# Reading a minibinder's interface with 8-oxo-dGTP diphosphatase

The starting design is a 73-residue helical minibinder that lays three of its helices against a gammaproteobacterial 8-oxo-dGTP diphosphatase. Structures and outcomes alike come from computation; no affinity is measured.

Target: MPNTAPEPGYIAVAAAVIVDGTGRCLLSYRHSGQHQGDCWEFPGGKLEPGESAEQALRRELHEELGITAEIGPLLHQQQHRYSDKSVQLFFFQVERWRGEPTGREGQPLSWQHVAALKPEQFPAANRELVAQLQRAERSPSAARD

Starting binder: PEFTPEQRERLRRLLAEYRRAAQREGPSPRTRRLRRRFFEALRAAPDSPNGRRFHRGDRRRAREVIDLLAARQ

Co-folded model of the target and the binder:
């Protein structure tokens, strides 16, 4: 399935790996009132009815960060089943945007080098992506060749 | 409903402390305390939402307050 529409029965979430061309990505401090707050996460949010993942991500980045982003390629998608819900996550690369990112909901932002990310500082659902990004950074076969 | 000047100044200080801690040390007991203080103060303000968090309405409320704090007094 090449589309980014959610599967029936899944809560769809879109998130961005926003990169600045120097090996850094933009993180948002999780604004959760639940126990699993206090971690870094990739900016994004739930799809609303009728939205594609790209549309939702563009809207969420404007709301959360105040930027108008060009949504790039889908880097990764992942499904996770909880006891009471199933979640489908779509992770897009974002390389270009207009505006200066700010934490419009009070959340702190941080530009961090991918190589320096600490998976334990992310929610469990984000840790596979973090590990994948770091493996690609440490072993860029094309770059060494 | 409007924040008093005193409430705005307190929220600005708490937000600044929270941001500095998160940026300097990331997740930590100190960053967690500062986050809690800021969001407790935000919810106690005159037009706080009914305690709903990360619901669309709660996020809109937070954005409205943050925009207000950034605006010239």
């Amino acid at each position: 399935m090449p589309n980014t529409a959610p599967e029936p029965g899944y809560i769809a979430v879109a998130a961005a790996v926003i990169v600045d061309g120097t090996g850094r990505c933009l993180l948002s401090y999780r604004h959760s009132g639940q126990h699993q707050g206090d971690c870094w996460e990739f900016p994004g949010g739930k799809l609303e009815p009728g939205e594609s993942a790209e549309q939702a991500l563009r809207r969420e980045l404007h709301e959360e960060l105040g930027i108008t982003a060009e949504i790039g390629p889908l880097l990764h998608q992942q499904q996770h089943r909880y006891s009471d819900k199933s979640v489908q996550l779509f992770f897009f690369q974002v390389e270009r945007w207009r505006g200066e990112p700010t934490g419009r909901e009070g959340q702190p932002l941080s530009w961090q080098h991918v190589a320096a990310l600490k998976p334990e500082q992310f929610p469990a659902a984000n840790r596979e992506l973090v590990a994948q990004l770091q493996r690609a950074e440490r072993s860029p076969s094309a770059a060494r060749d | 409903p409007e924040f008093t000047p005193e409430q705005r100044e307190r929220l600005r200080r708490l937000l600044a402390e929270y941001r500095r801690a998160a940026q300097r040390e990331g997740p930590s007991p100190r960053t967690r305390r500062l986050r809690r203080r800021f969001f407790e103060a935000l919810r106690a303000a005159p037009d706080s939402p009914n305690g709903r968090r990360f619901h669309r309405g709660d996020r809109r409320r937070a954005r409205e307050v943050i925009d207000l704090l950034a605006a010239r007094q």

Binder helix 1 covers the target's Tyr29 and Pro108, helix 2 meets His31 and Asp38, and helix 4 faces Arg104 and several glutamates. Each step alters the reference, the best binder so far, initially the starting design.

## Helix 2 and its surroundings

The binder's loop residue Gly26 grazes target Tyr29 and Trp40, while its Arg35 hydrogen-bonds to the Arg30 backbone and rests on His31 and Ser32. Does G26V/R35T bring a predicted gain, a loss or no change in binding? A large loss, with no dependable placement on the target. Valine may strain the loop, or threonine may lack reach.

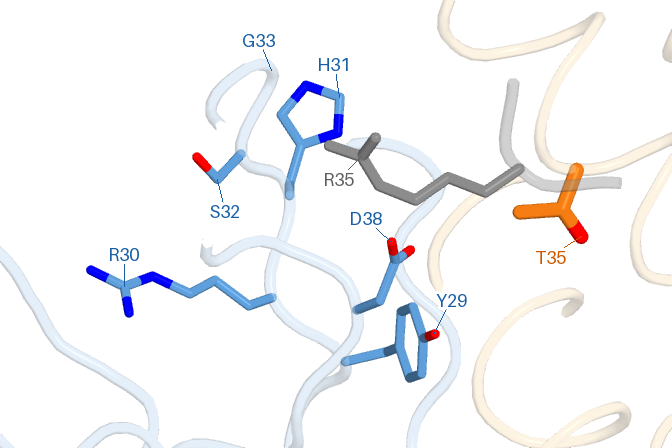
R35T overlaid on the reference pose near target Arg30, His31 and Ser32, with the old side chain gray, the new orange and target residues blue. Dashes in these pictures mark polar contacts in a single prediction; a bond that most other predictions lack is treated as absent in the text.

R35K/N50P/H55Y changes that arginine and two binder residues without steady target contacts, Asn50 and His55. Is it a modelled improvement or a regression? An improvement, and the new reference. Lys35 forms a salt bridge with target Asp38, and binder Tyr18 gains a hydrogen bond and packing with His31. Pro50 and Tyr55 make no lasting contact. The charge pair plausibly helps, though no substitution is isolated.

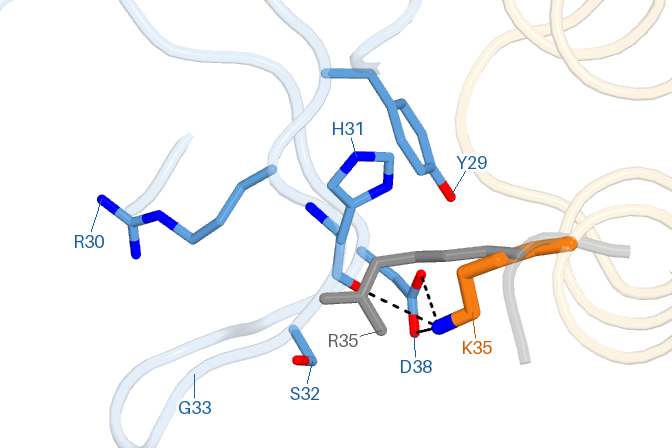
R35K near target His31, Ser32 and Asp38.

## Across helices 1, 2 and 4

Binder Arg19, in helix 1, hydrogen-bonds to the target's Gly103 backbone and leans on Pro108. In helix 4, Ala62 touches Glu105 and Ile66 covers Arg104 through Gly106. Does R19Y/A62Q/I66Q leave predicted binding better or worse? Far worse, with no reliable bound arrangement. Losing arginine's backbone bond or isoleucine's nonpolar cover could be responsible.

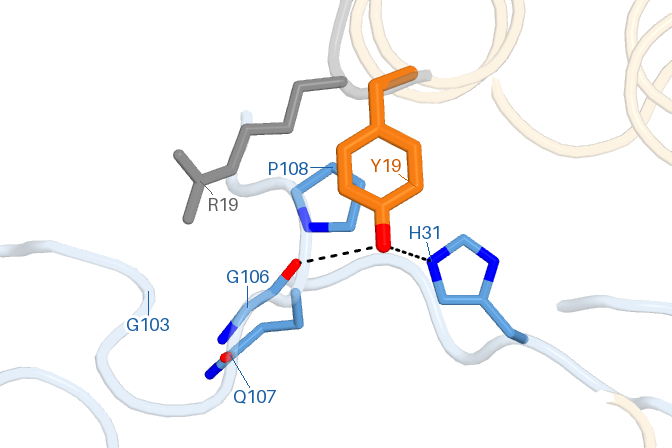
R19Y near target Gly103 and Pro108.

Binder Arg32 and Lys35, both in helix 2, form salt bridges with target Asp38. Is R32H/K35L expected to increase affinity? No, a large decrease is expected, and the model cannot settle on a complex. Mostly neutral histidine and nonpolar leucine probably leave the aspartate without a positive partner.

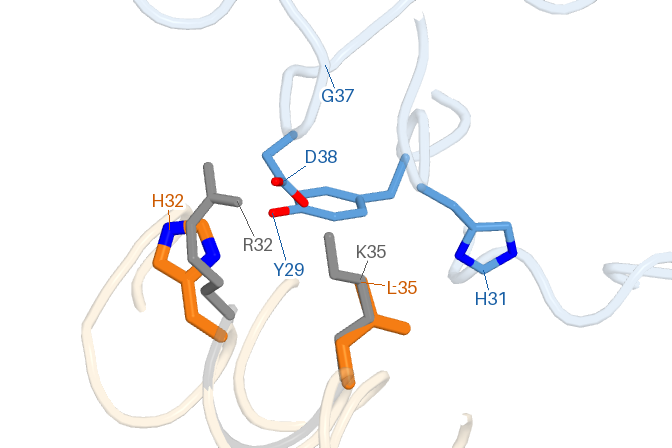
R32H/K35L overlaid on the reference pose near target Asp38.

K35L/R63N replaces the same lysine along with binder Arg63, which lies against target Glu63, Arg104 and Glu105 and pairs with the last. Does it weaken predicted binding? Yes, severely, leaving the placement uncertain. Two separate acidic sites lose a positive partner, and either might matter.

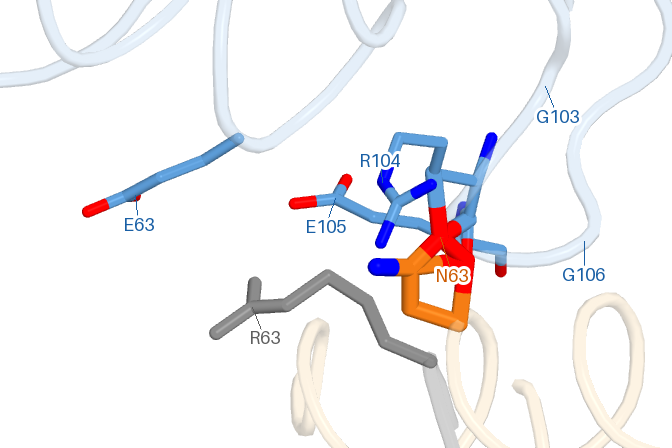
R63N near target Glu63, Arg104 and Glu105.

Binder Ala22, in helix 1, nestles against target Tyr29 and Pro108, while Arg32 pairs with Asp38. Would A22W/R32N be worth keeping? No, predicted binding falls steeply and no trustworthy complex emerges. Tryptophan may be too bulky for alanine's niche, and asparagine cannot supply a charge.

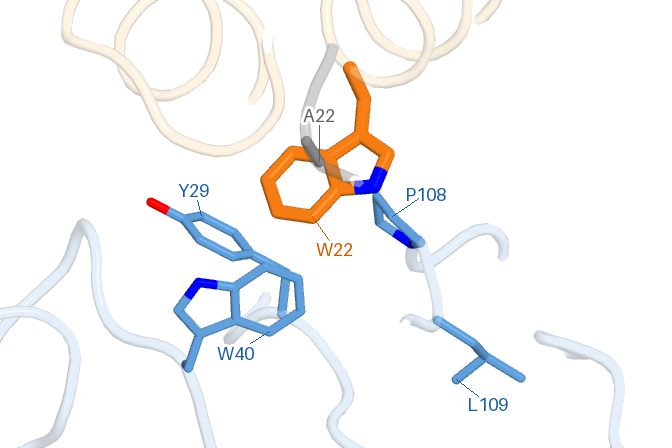
A22W near target Tyr29 and Pro108.

In helix 4, binder Arg59 forms salt bridges with target Glu60, Glu64 and Glu105, and Arg63 shares Glu105. With R59K/R63V, should we expect a gain, a loss or no change? A large loss, without a credible docking position. Lysine keeps the charge, so the short, uncharged valine is the likelier culprit.

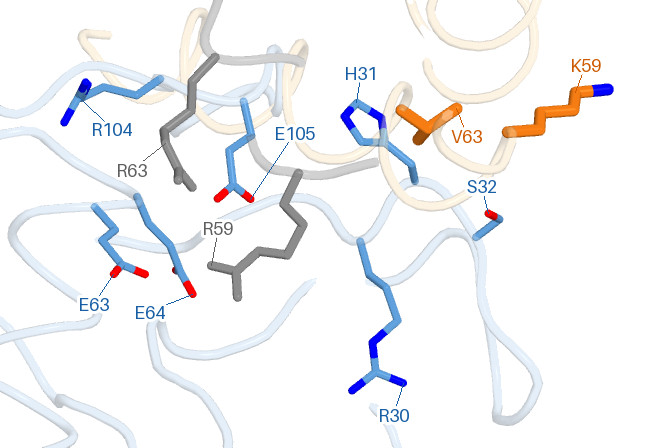
R59K/R63V overlaid on the reference pose near target Glu63, Glu64 and Glu105.

## Helices 1 and 2 and the loop at Phe54

R19I/E25V/F54Y replaces binder Arg19, bonded to target Gly103, along with Glu25 and Phe54, which only brush Gln121 and Glu105 respectively. Is this a predicted improvement or a regression? A large regression. Ile19 keeps the Pro108 contact but loses the hydrogen bond, Val25 still skims Gln121, and Tyr54 bonds to the Glu105 backbone. Binder Arg32, Arg59 and Arg63 each lose a contact too, suggesting a wider disturbance.

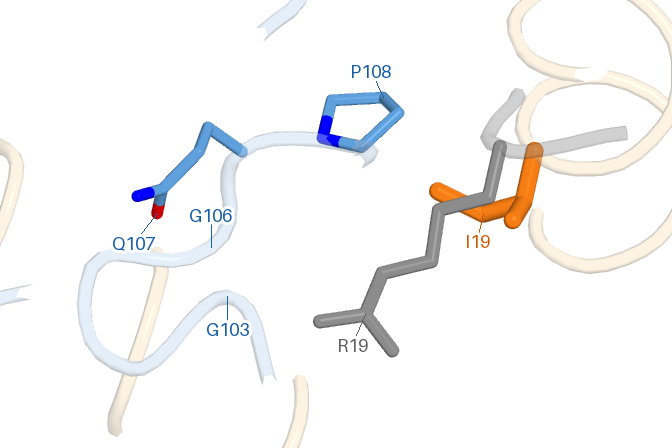
R19I near target Gly103 and Pro108.

R32K/F54L alters the binder's Arg32, paired with target Asp38, and its Phe54, at the edge of Glu105. Is modelled binding better or worse? Far worse. Lys32 touches Asp38 without a salt bridge, Leu54 has no steady contact, and binder Tyr18 loses its hydrogen bond to His31. Charge alone may not suffice at 32, or Phe54 may support the binder's shape.

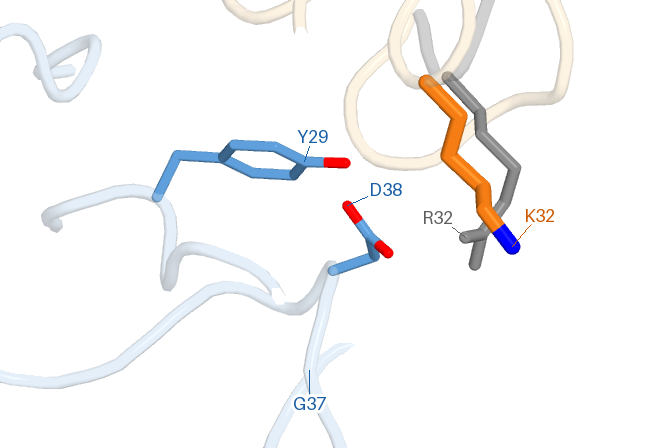
R32K near target Tyr29 and Asp38.

In helix 2, binder Lys35 pairs with target Asp38 and Phe39 rests against His31. Is K35V/F39I expected to raise affinity? No, a sharp drop is expected, with the binder's position unresolved. A charge and an aromatic ring give way to beta-branched side chains, which may also suit the helix poorly.

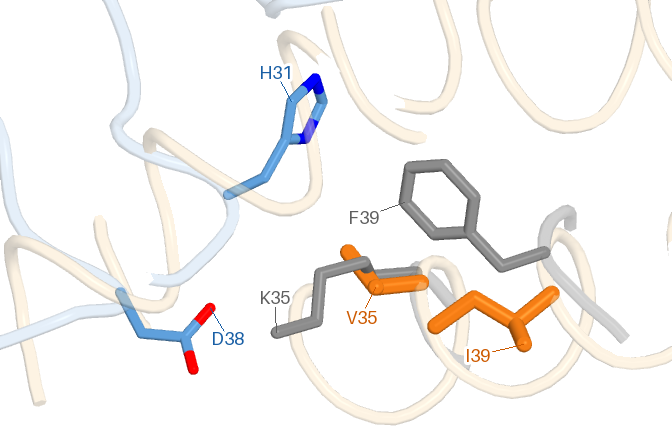
K35V/F39I overlaid on the reference pose near target His31 and Asp38.

## Helix 4, its preceding loop and Arg32

The binder's loop residue Arg56, initially paired with target Glu48, has no steady contact in this reference, while Ala62 touches Glu105. Does R56H/A62L weaken predicted binding? No, it strengthens it, and this variant becomes the reference. His56 settles against target Ser32, and Leu62 keeps the Glu105 contact. The added contact or leucine's larger surface may improve the fit.

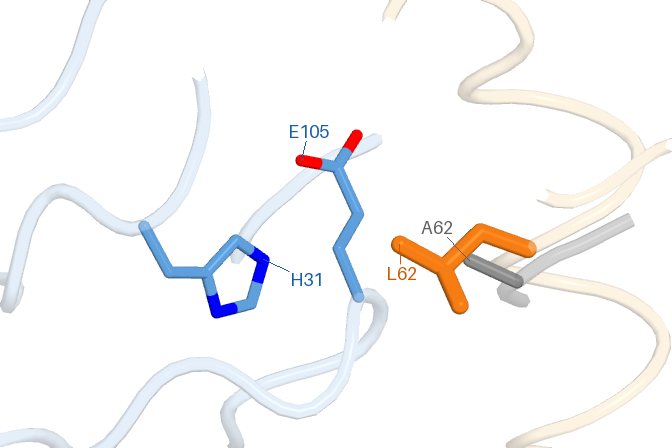
A62L near target His31 and Glu105.

Binder Arg59 engages the target's glutamate cluster, and Asp67, further along helix 4, pairs with target Arg104. Would R59K/D67E be worth keeping? Not especially; predicted binding barely changes, and the reference stays. Lys59 touches Glu105 without salt bridges, and Glu67 has no stable partner. Those pairings seem dispensable, perhaps because a positive charge remains near the glutamates.

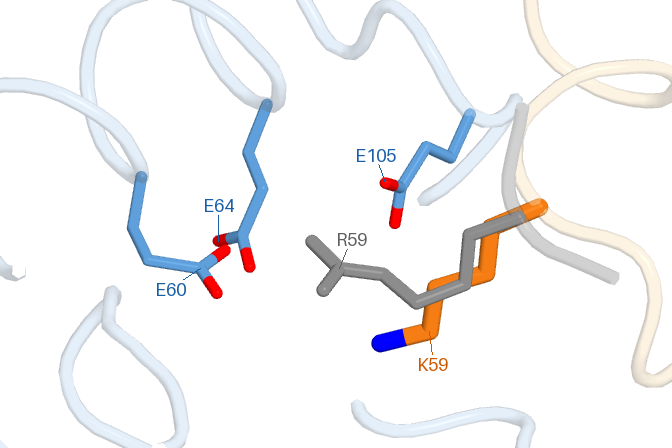
R59K near target Glu60, Glu64 and Glu105.

Binder Arg32 now lies against target Asp38 without a salt bridge, His56 touches Ser32, and Arg59 meets the glutamates. Does R32Y/H56S/R59N give a computed gain, a loss or no change? A large loss, with no convincing bound structure. Two positive charges and the histidine ring go together, so the cause is unclear.

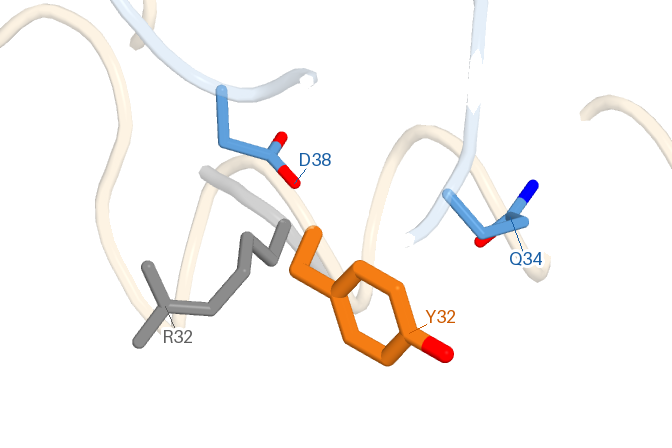
R32Y overlaid on the reference pose near target Gln34 and Asp38.

## Around target Tyr29 and the glutamate cluster

Binder Tyr18 touches target Tyr29, His31 and Pro108 and hydrogen-bonds to His31. The binder's Gln23 bonds to the Leu109 backbone, and its Arg32 contacts Asp38. Is Y18F/Q23F/R32Y a predicted improvement or a regression? A large regression. Phe18 retains only Tyr29, Phe23 meets Leu109 and Ser110, and Tyr32 bonds to the Gln36 and Asp38 backbones. Binder Pro27 and Lys35 gain hydrogen bonds, but Leu15 and Arg19 lose their hold on target Gly103 and Gly106. The new contacts apparently cannot offset a displaced helix 1.

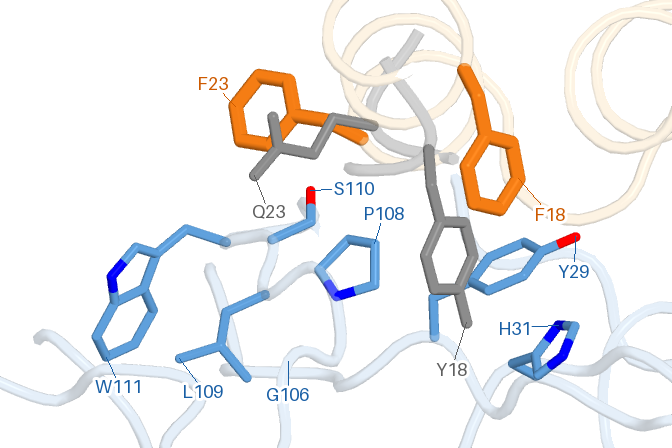
Y18F/Q23F near target Tyr29, His31, Leu109 and Ser110.

The binder's loop residue Pro27 fits against target Tyr29, Asp38, Cys39 and Gln121, while Arg59 faces the glutamates. Does P27H/R59N make predicted binding better or worse? Far worse, and the placement is unreliable. Histidine gives up proline's compact rigidity, and asparagine removes the positive charge; either could be costly.

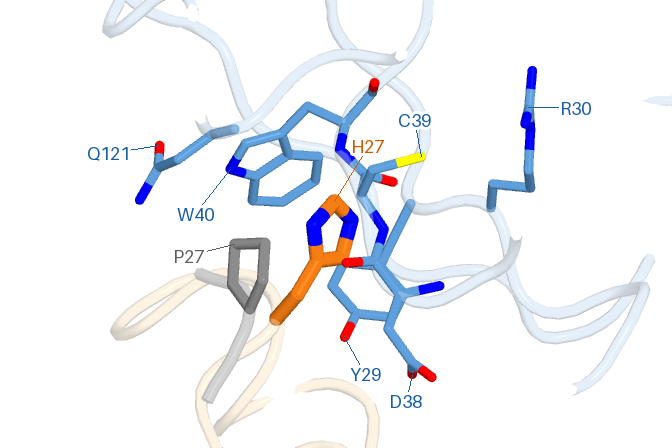
P27H overlaid on the reference pose near target Tyr29, Cys39 and Gln121.

D47G/R59K/R60K changes that arginine again, plus binder Asp47 in a loop and Arg60 in helix 4, neither steadily touching the target. Is affinity expected to increase? No, it is expected to stay about level, so the reference stands. Gly47 and Lys60 remain out of steady contact, and Lys59 again merely touches Glu105, suggesting that lysine is adequate here.

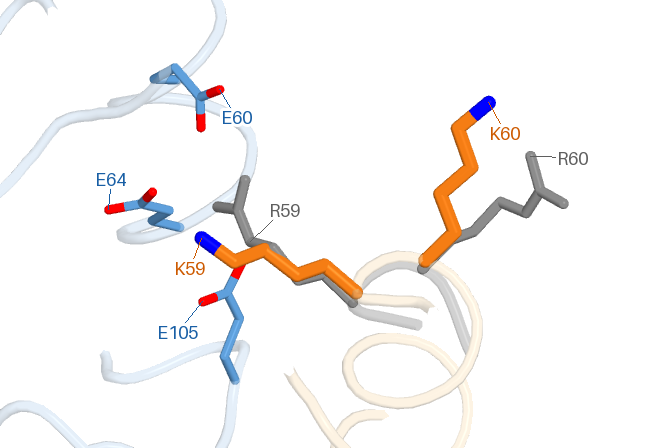
R59K/R60K near target Glu60, Glu64 and Glu105.

## What the target wants

The best design carries R35K/N50P/H55Y and R56H/A62L. It is predicted to bind far better than the start, with a confidently modelled interface.

Final binder: PEFTPEQRERLRRLLAEYRRAAQREGPSPRTRRLKRRFFEALRAAPDSPPGRRFYHGDRRRLREVIDLLAARQ

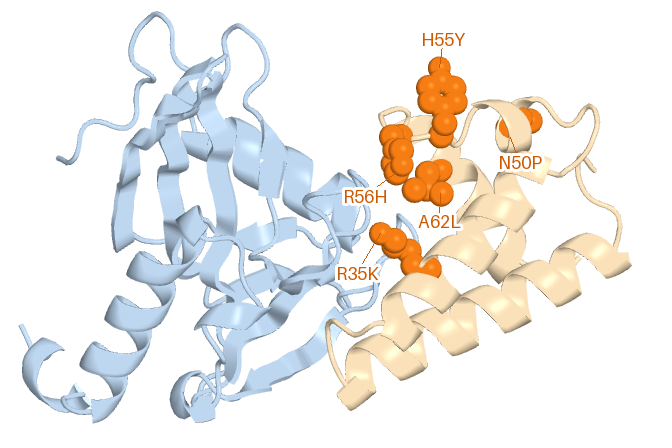
The final complex, with the target pale blue, the binder pale orange and side chains differing from the start as orange spheres.

Since substitutions always come in groups, single-position preferences are inferences. Around target Tyr29, His31 and Pro108, the predictions favor the binder's hydrogen-bonding Tyr18, small Ala22, compact Pro27 and aromatic Phe39, with Arg19 and Gln23 reaching target backbone nearby. At target Asp38, they favor binder Arg32 and Lys35. Along the target's glutamates and Arg104–Gly106 loop, they favor binder Arg63, arginine or lysine at 59, and nonpolar Leu62 and Ile66, while His56 adds contact with target Ser32.

The predictions argue against removing positive charge opposite the acidic sites, crowding binder positions 22 and 27, or trading away helix 1's hydrogen bonds. Every variant replacing Arg32 or Phe54 also fares far worse, whereas changes at 47, 60 and 67 appear tolerated.